User: The target is the DUF2170 family protein from Halomonas.

Target sequence: MTSITSIKNDIAEHVMWNLDLQHDCIRITNDDEIDVYLAHHGHQIIIESLLFESDAVIDSASLNDHILRTHQLLPLSSVGIKNIGGVDYYIAFGALSSTSSSQDIIHEIDVLMSNIPKFVSAYSDHIRVGEPA

Starting antibody Fv, with heavy (HC) and light (LC) chains each numbered sequentially: VH: QVQLQESGPGLVAPSQSLSITCTVSGFSHTRFRVNWVRQPPGKGLEWLGMIESSDHQFYNSALKSRLSISKDNSKSQVFLKMNSLHTDDTARYYCARSVGFIIVYWGQGTTLTVSS VL: DIVLTQSPASLSASVGETVTITCRASGNIYNLVAWYQQKQGKSPQLLVYYAHKLADGVPSRFSGSGSGTQYSLKINSLQPEDFGSYYCQHVFLSTSTFGGGTKLEIK

Co-folded model of the target and the binder:
Amino acid sequence: MTSITSIKNDIAEHVMWNLDLQHDCIRITNDDEIDVYLAHHGHQIIIESLLFESDAVIDSASLNDHILRTHQLLPLSSVGIKNIGGVDYYIAFGALSSTSSSQDIIHEIDVLMSNIPKFVSAYSDHIRVGEPA
Amino acid sequence: QVQLQESGPGLVAPSQSLSITCTVSGFSHTRFRVNWVRQPPGKGLEWLGMIESSDHQFYNSALKSRLSISKDNSKSQVFLKMNSLHTDDTARYYCARSVGFIIVYWGQGTTLTVSS
Amino acid sequence: DIVLTQSPASLSASVGETVTITCRASGNIYNLVAWYQQKQGKSPQLLVYYAHKLADGVPSRFSGSGSGTQYSLKINSLQPEDFGSYYCQHVFLSTSTFGGGTKLEIK
Repeated sequence: MTSITSIKNDIAEHVMWNLDLQHDCIRITNDDEIDVYLAHHGHQIIIESLLFESDAVIDSASLNDHILRTHQLLPLSSVGIKNIGGVDYYIAFGALSSTSSSQDIIHEIDVLMSNIPKFVSAYSDHIRVGEPA
Repeated sequence: QVQLQESGPGLVAPSQSLSITCTVSGFSHTRFRVNWVRQPPGKGLEWLGMIESSDHQFYNSALKSRLSISKDNSKSQVFLKMNSLHTDDTARYYCARSVGFIIVYWGQGTTLTVSS
Repeated sequence: DIVLTQSPASLSASVGETVTITCRASGNIYNLVAWYQQKQGKSPQLLVYYAHKLADGVPSRFSGSGSGTQYSLKINSLQPEDFGSYYCQHVFLSTSTFGGGTKLEIK
């Protein structure tokens, strides 16, 4: 059974990222201060990052339709909604088999880190900041 | 309406520790994404860190070893702690709430003076 | 780390003039830029977010533009209440960086 600690050690040999083992995940930070979180759950490795909270979205039906039509245009990463602490967030994520090689995991992380600002920028027209409901 | 109010000790000696409390009202406590920003007298804004509703914390890399941000959702409070204070830490300290990465609501700030 | 270089550091202008303040990033920041106004002795206030969107209640004489590494805040037909300091900010999920600021003074 692959452990989160062994994944951290394997990745650390091949990258210059800051890897910080937390309770049940690895916080991974690059030189541009982009954070992603890696978790190992059963047969799957998930890497993810928050994009923005759902309450910041003007028209969620319109945004969701746009995301569903466009998120696959960026390689290897997807967009979804996740409830965290009672709040719905749009997230960017990648999913791998727990049997993936260190090189595949590193590539997925690198691509996700590159895609995060592109996702935020691409969907920012649906965001309006103001008083929360 | 969203309100943030900082409270802190005002004056602290060098080498001691700082604790500032941010009390938040006017939005759901489950949506706490609160930043700490400071401004030395006559100078610009410096981002210190953030805590989000998932309890993940992010810090200015230059100050990370001295900073700790925590929260108490039941009291709607966020705490900034800074160790090993220097006179260069003299500044006005703000807490500020983000929406979609954007800092939107600012407290009035509280002044910290570090002096012997 | 992304570094933001704001220019000019100081600017003198008269009421009715149009001014432009610039913010250059050390790498592409994909329009993830906010602009803030800070009047003497007050907290900062959001003006523009995502490079070009005006915050609620901000007069239309303010506008933001740019892409890639270069961004601008333009103030048309300056009013007396517009004098103060202006900051750009790289806004992102986990970290944030402010520009050094631009002090806009009455000529």

Advisor: All structures and binding effects here are computed, and would need confirming by experiment.

User: What does HC F58R do in the first step?

Advisor: Predicted affinity rises, making this the incumbent, or best design so far. In CDR-H2, the phenylalanine lay against target R27 and D35. Arginine gives up that packing and sits near the like charge of R27, so its own contacts don't explain the gain. Changes elsewhere may contribute: HC E52 replaces HC S53 in hydrogen bonding to target Y89, and HC G100 forms a backbone hydrogen bond with target E53.

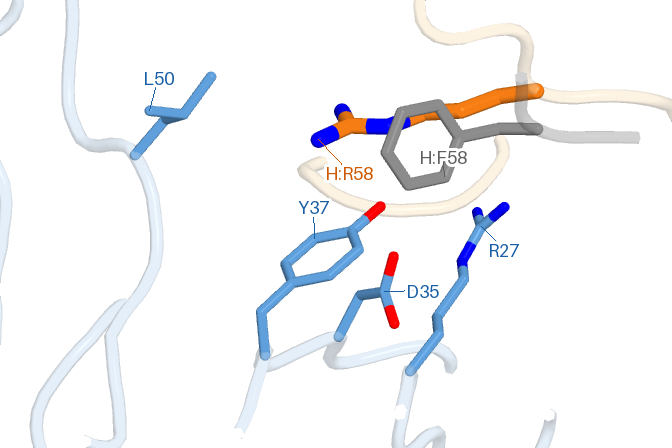
HC F58R beside target R27, D35, Y37 and L50, with the old side chain gray, the new one orange and the target blue. Each close-up shows one of several predicted models, with close polar atoms joined by dashes; a bond that most other predictions lack is treated as absent in the text.

User: What about HC F101Y, in CDR-H3?

Advisor: Predicted binding is about the same, so the incumbent stays. Tyrosine keeps the phenylalanine's packing on target L51 and F52 and adds a hydrogen bond to the L51 backbone. The bonds just gained by HC E52 and HC G100 disappear, however, which may offset it.

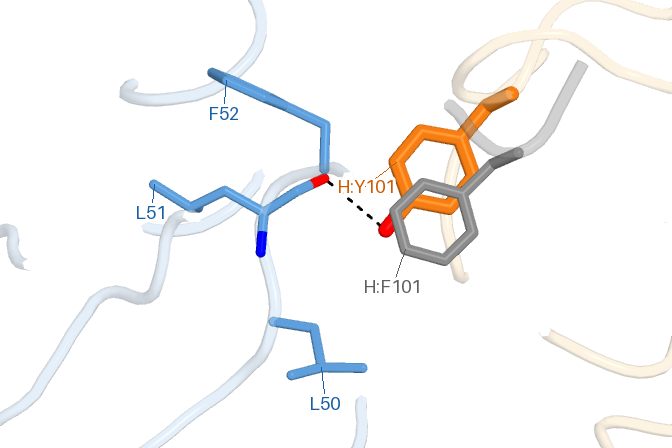
HC F101Y with target L50, L51 and F52.

User: And HC S54F+F101Q+V104W with LC L32G?

Advisor: This is expected to be a far weaker binder, and it is dropped. In the incumbent, HC S54 touches target I84, HC F101 meets L51 and F52, HC V104 meets V129, and LC L32 covers P117 and V120. The variant cannot be placed reliably, so its contacts are unknown. Adding bulk at two sites while removing hydrophobic surface at two others could spoil the fit, but no single mutation can be blamed.

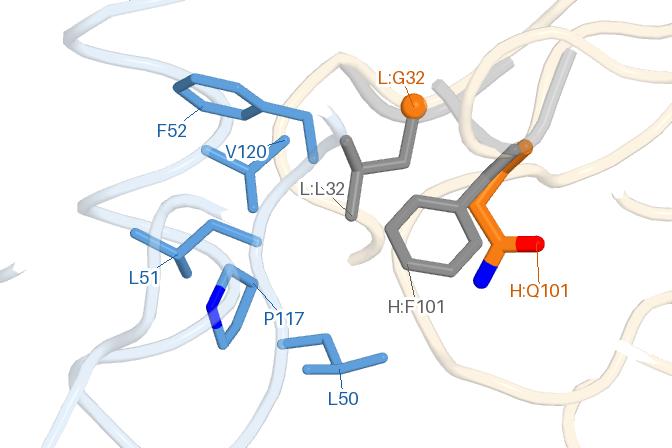
HC F101Q and LC L32G, overlaid on the earlier design's pose, with target L50, L51, F52, P117 and V120.

User: How does LC Y30I fare?

Advisor: Predicted affinity hardly moves, and the incumbent stands. This CDR-L1 tyrosine rests on P117 and K118 of a target helix, with a backbone hydrogen bond to S121. Isoleucine preserves all of that and also packs against S121, suggesting that an aromatic ring is not essential here.

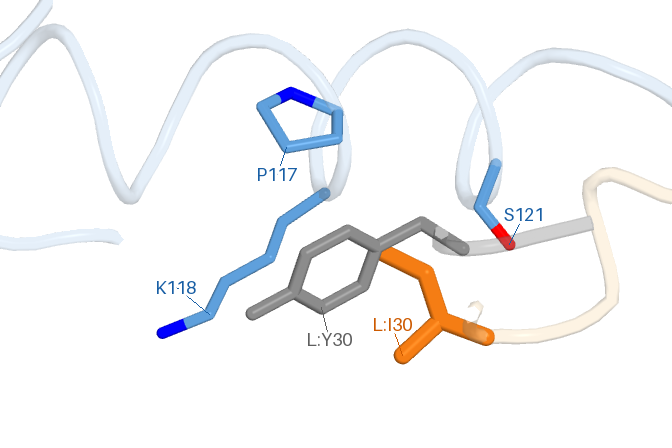
LC Y30I with target P117, K118 and S121.

User: What happens with HC F101H?

Advisor: Predicted binding is much stronger, and this becomes the incumbent. Histidine trades the packing on target L51 and F52 for a hydrogen bond to the L51 backbone, while LC D1 gains a backbone hydrogen bond with target D32. Tyrosine made both bonds without benefit, so they cannot be the whole explanation. Perhaps a smaller polar ring reaches this backbone with less disturbance to its neighbors.

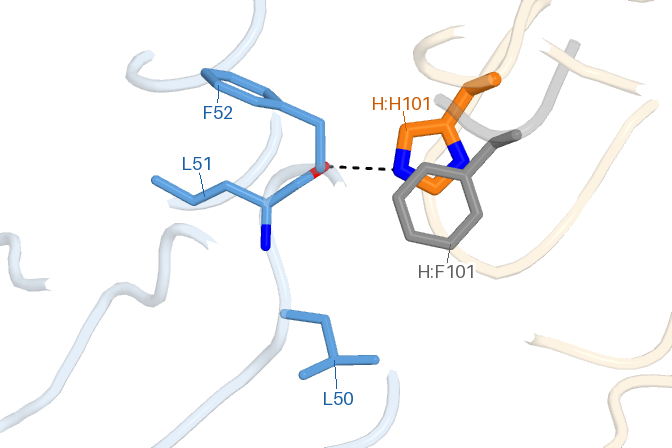
HC F101H with target L50, L51 and F52.

User: And LC Y30N?

Advisor: It is predicted to impair binding and is not kept. Asparagine retains the contact with target P117 and the backbone bond to S121, but loses K118. The hydrogen bond from LC K53 to target D125 also goes. Since tyrosine and isoleucine both reach K118, the site probably prefers enough nonpolar surface to lie along that lysine's carbon chain.

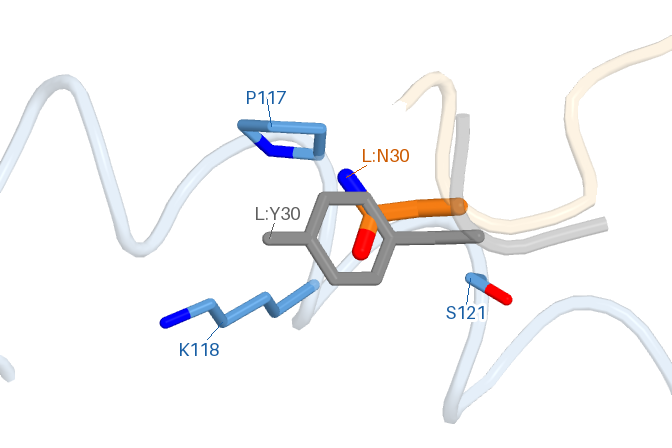
LC Y30N with target P117, K118 and S121.

User: What does LC L93G do in CDR-L3?

Advisor: The calculation shows no clear preference, so the leucine stays. It packs against target L50, L51 and I116, whereas glycine only grazes E33. Neighboring LC F92 picks up contacts with target I116 and V120, which may compensate for the missing side chain.

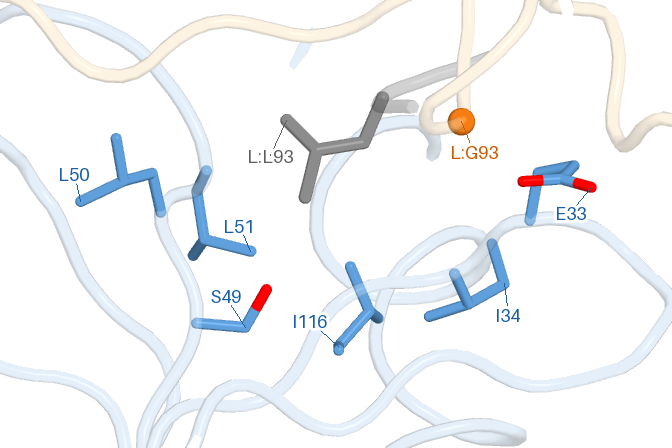
LC L93G with target E33, I34, S49, L50, L51 and I116.

User: Next is HC S53W with LC Y30R+L32F+S94L.

Advisor: Predicted affinity falls sharply, and the incumbent is unchanged. HC W53 touches target G85 where serine touched V87. LC R30 keeps target P117 but loses K118 and the bond to S121, while LC F32 meets the same helix residues as leucine did. LC L94 packs on target D35 but, lacking a hydroxyl, loses serine's hydrogen bonds to the E33 and D35 backbone. The salt bridge between HC R33 and target E53 goes too. Any of these changes could contribute.

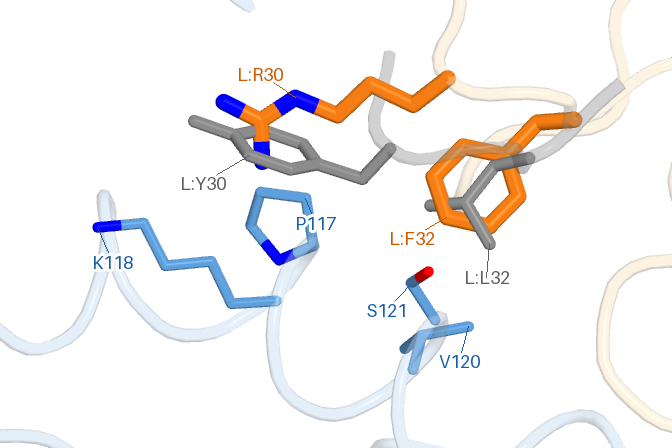
LC L32F and LC Y30R with target P117, K118, V120 and S121.

User: What about HC V104N alone?

Advisor: The calculation strongly disfavors it, so valine remains. This CDR-H3 residue packs against target V129. Asparagine still touches V129 and even hydrogen bonds to its backbone, though contacts elsewhere fade, including HC R31 with target D55. A plausible reading is that burying an amide against a hydrophobic side chain costs more than the new bond returns.

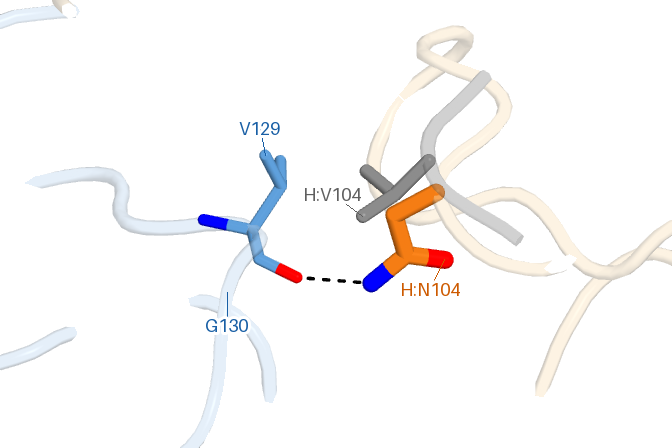
HC V104N with target V129 and G130.

User: How about HC S54Y with LC Y49T+Y50V+K53E?

Advisor: Predicted binding is far weaker, and the set is discarded. HC Y54 still packs on target I84 and Y89 but loses the backbone bond to Y89. The smaller LC T49 loses target R128 and the bond to V129, and LC V50 no longer reaches I127. LC K53 donated hydrogen bonds to the backbone of target S124, D125 and I127. Glutamate cannot do that, and it puts negative charge beside D125. These losses probably add up, though their shares are unknown.

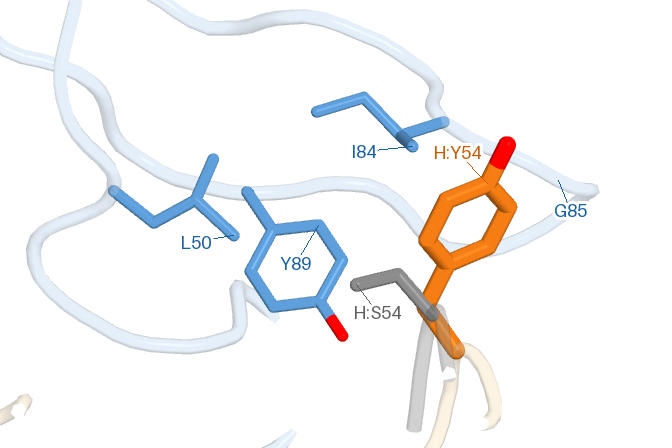
HC S54Y with target L50, I84, G85 and Y89.

User: And HC S54D+H101Y with LC L93F+T95P?

Advisor: This combination is predicted to impair binding severely and is set aside. HC D54 has only faint contact with target I84 and Y89, losing the bond to Y89. HC Y101 packs on target L51 and F52 without histidine's hydrogen bond. LC F93 shifts from target L50, L51 and I116 to D32, I34 and P117, while LC P95 touches E33 as threonine did. Giving up histidine is a likely contributor, judging from earlier steps, but it is not isolated here.

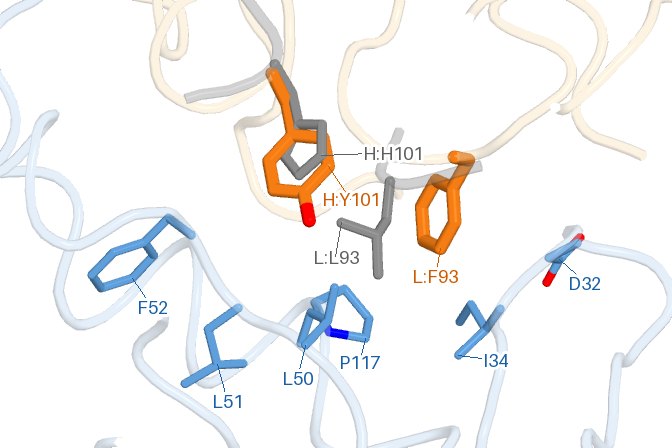
LC L93F and HC H101Y, with the old binder overlaid on the new pose, beside target D32, I34, L50, L51, F52 and P117.

User: What comes of HC H56I+G100A with LC A55E+F92A?

Advisor: The set is predicted to improve binding, and all four mutations pass into the new incumbent. HC I56 packs on target Y37 as histidine did. HC G100 only brushed the target, whereas alanine packs on I127 and forms a backbone hydrogen bond with E53. LC E55 skims target V129 and G130, where alanine had no stable contact, and LC A92 gives up phenylalanine's packing on I34 and P117. The added methyl at HC 100 offers a tempting explanation, but it was never tested alone.

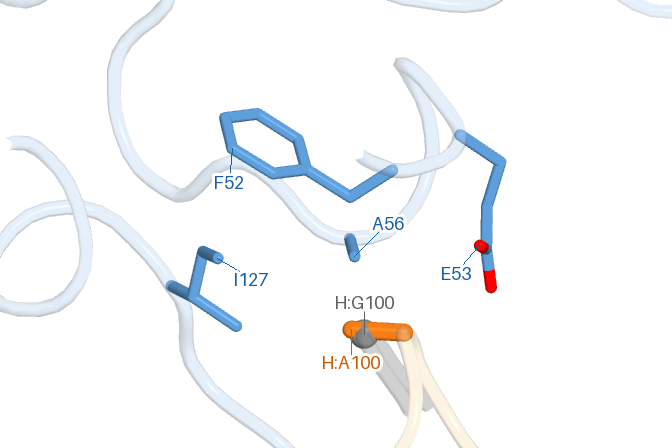
HC G100A with target F52, E53, A56 and I127.

User: What does LC Y50I do?

Advisor: Predicted affinity falls, so tyrosine is retained. In CDR-L2, its ring spans target S124 and I127, while isoleucine reaches only S124. LC K53 gains a salt bridge with target D125, apparently too little to compensate. Valine also lost I127 earlier, suggesting that this position needs reach as well as hydrophobicity.

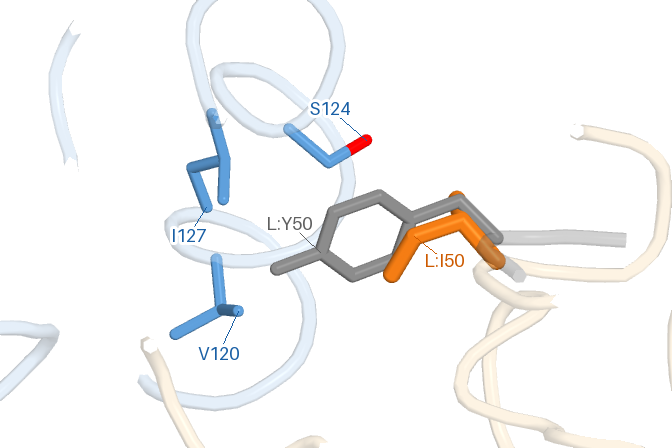
LC Y50I with target V120, S124 and I127.

User: And HC I56K+S98N+V99A with LC L93M?

Advisor: It is expected to be a weaker binder, so the incumbent holds. HC K56 exchanges packing on target Y37 for salt bridges with E33 and D35 and a hydrogen bond to T29, but lies near positive R27. HC N98 loses serine's light touch on target E53, and HC A99 keeps V129 but loses A56. LC M93 reaches target I116 and V120, where leucine now only grazed L51. HC E52 also loses its bond to target Y89. The new contacts seemingly fail to cover the losses, though no mutation is individually accountable.

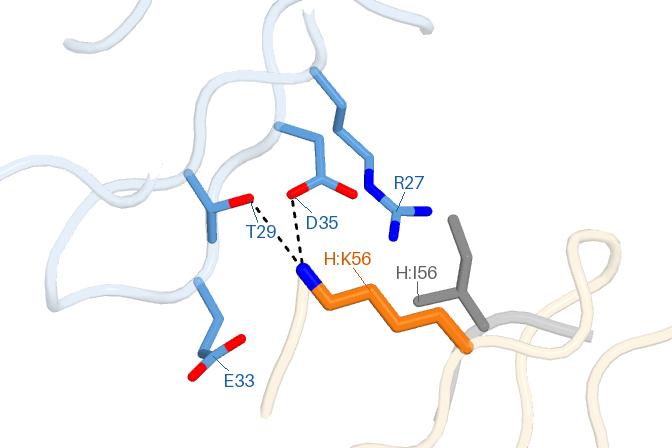
HC I56K, with the old binder overlaid on the new pose, beside target R27, T29, E33 and D35.

User: Which design is best overall?

Advisor: It is the one carrying HC H56I+F58R+G100A+F101H and LC A55E+F92A. Its predicted binding is far stronger than the starting design's, and its interface is modelled with confidence.

Its sequence is: VH: QVQLQESGPGLVAPSQSLSITCTVSGFSHTRFRVNWVRQPPGKGLEWLGMIESSDIQRYNSALKSRLSISKDNSKSQVFLKMNSLHTDDTARYYCARSVAHIIVYWGQGTTLTVSS VL: DIVLTQSPASLSASVGETVTITCRASGNIYNLVAWYQQKQGKSPQLLVYYAHKLEDGVPSRFSGSGSGTQYSLKINSLQPEDFGSYYCQHVALSTSTFGGGTKLEIK

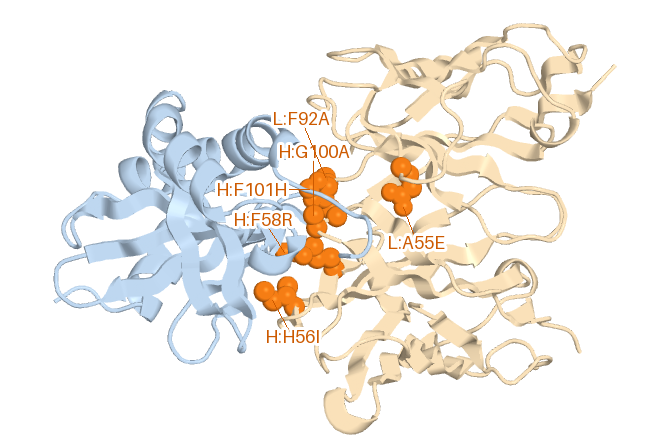
The whole final complex, with the target pale blue, the binder pale orange and side chains that differ from the start as orange spheres.

User: What does this target want from a binder?

Advisor: The predictions favor nonpolar cover for target V129, supplied by HC V99, I102 and V104 and LC Y49. Along the target's P117 to S124 helix, they favor tyrosine or isoleucine at LC 30, alongside LC L32, and a tyrosine at LC 50 that extends to target I127. LC K53 supplies hydrogen bonds to the nearby backbone.

Histidine is preferred over larger aromatics at HC 101, although its bond to target L51 is not evident in the final model. Arginine is favored at HC 58, where it ends up paired with target D35. HC E52, S53 and S54 hydrogen bond with target Y89, and HC A100 fits against I127. LC 93 tolerates losing its side chain.

The predictions argue against asparagine at HC 104 or LC 30 and against shortening LC Y50. Replacing the CDR-H2 serines or reversing the charge of LC K53 also looks risky, though that evidence comes only from combined mutations.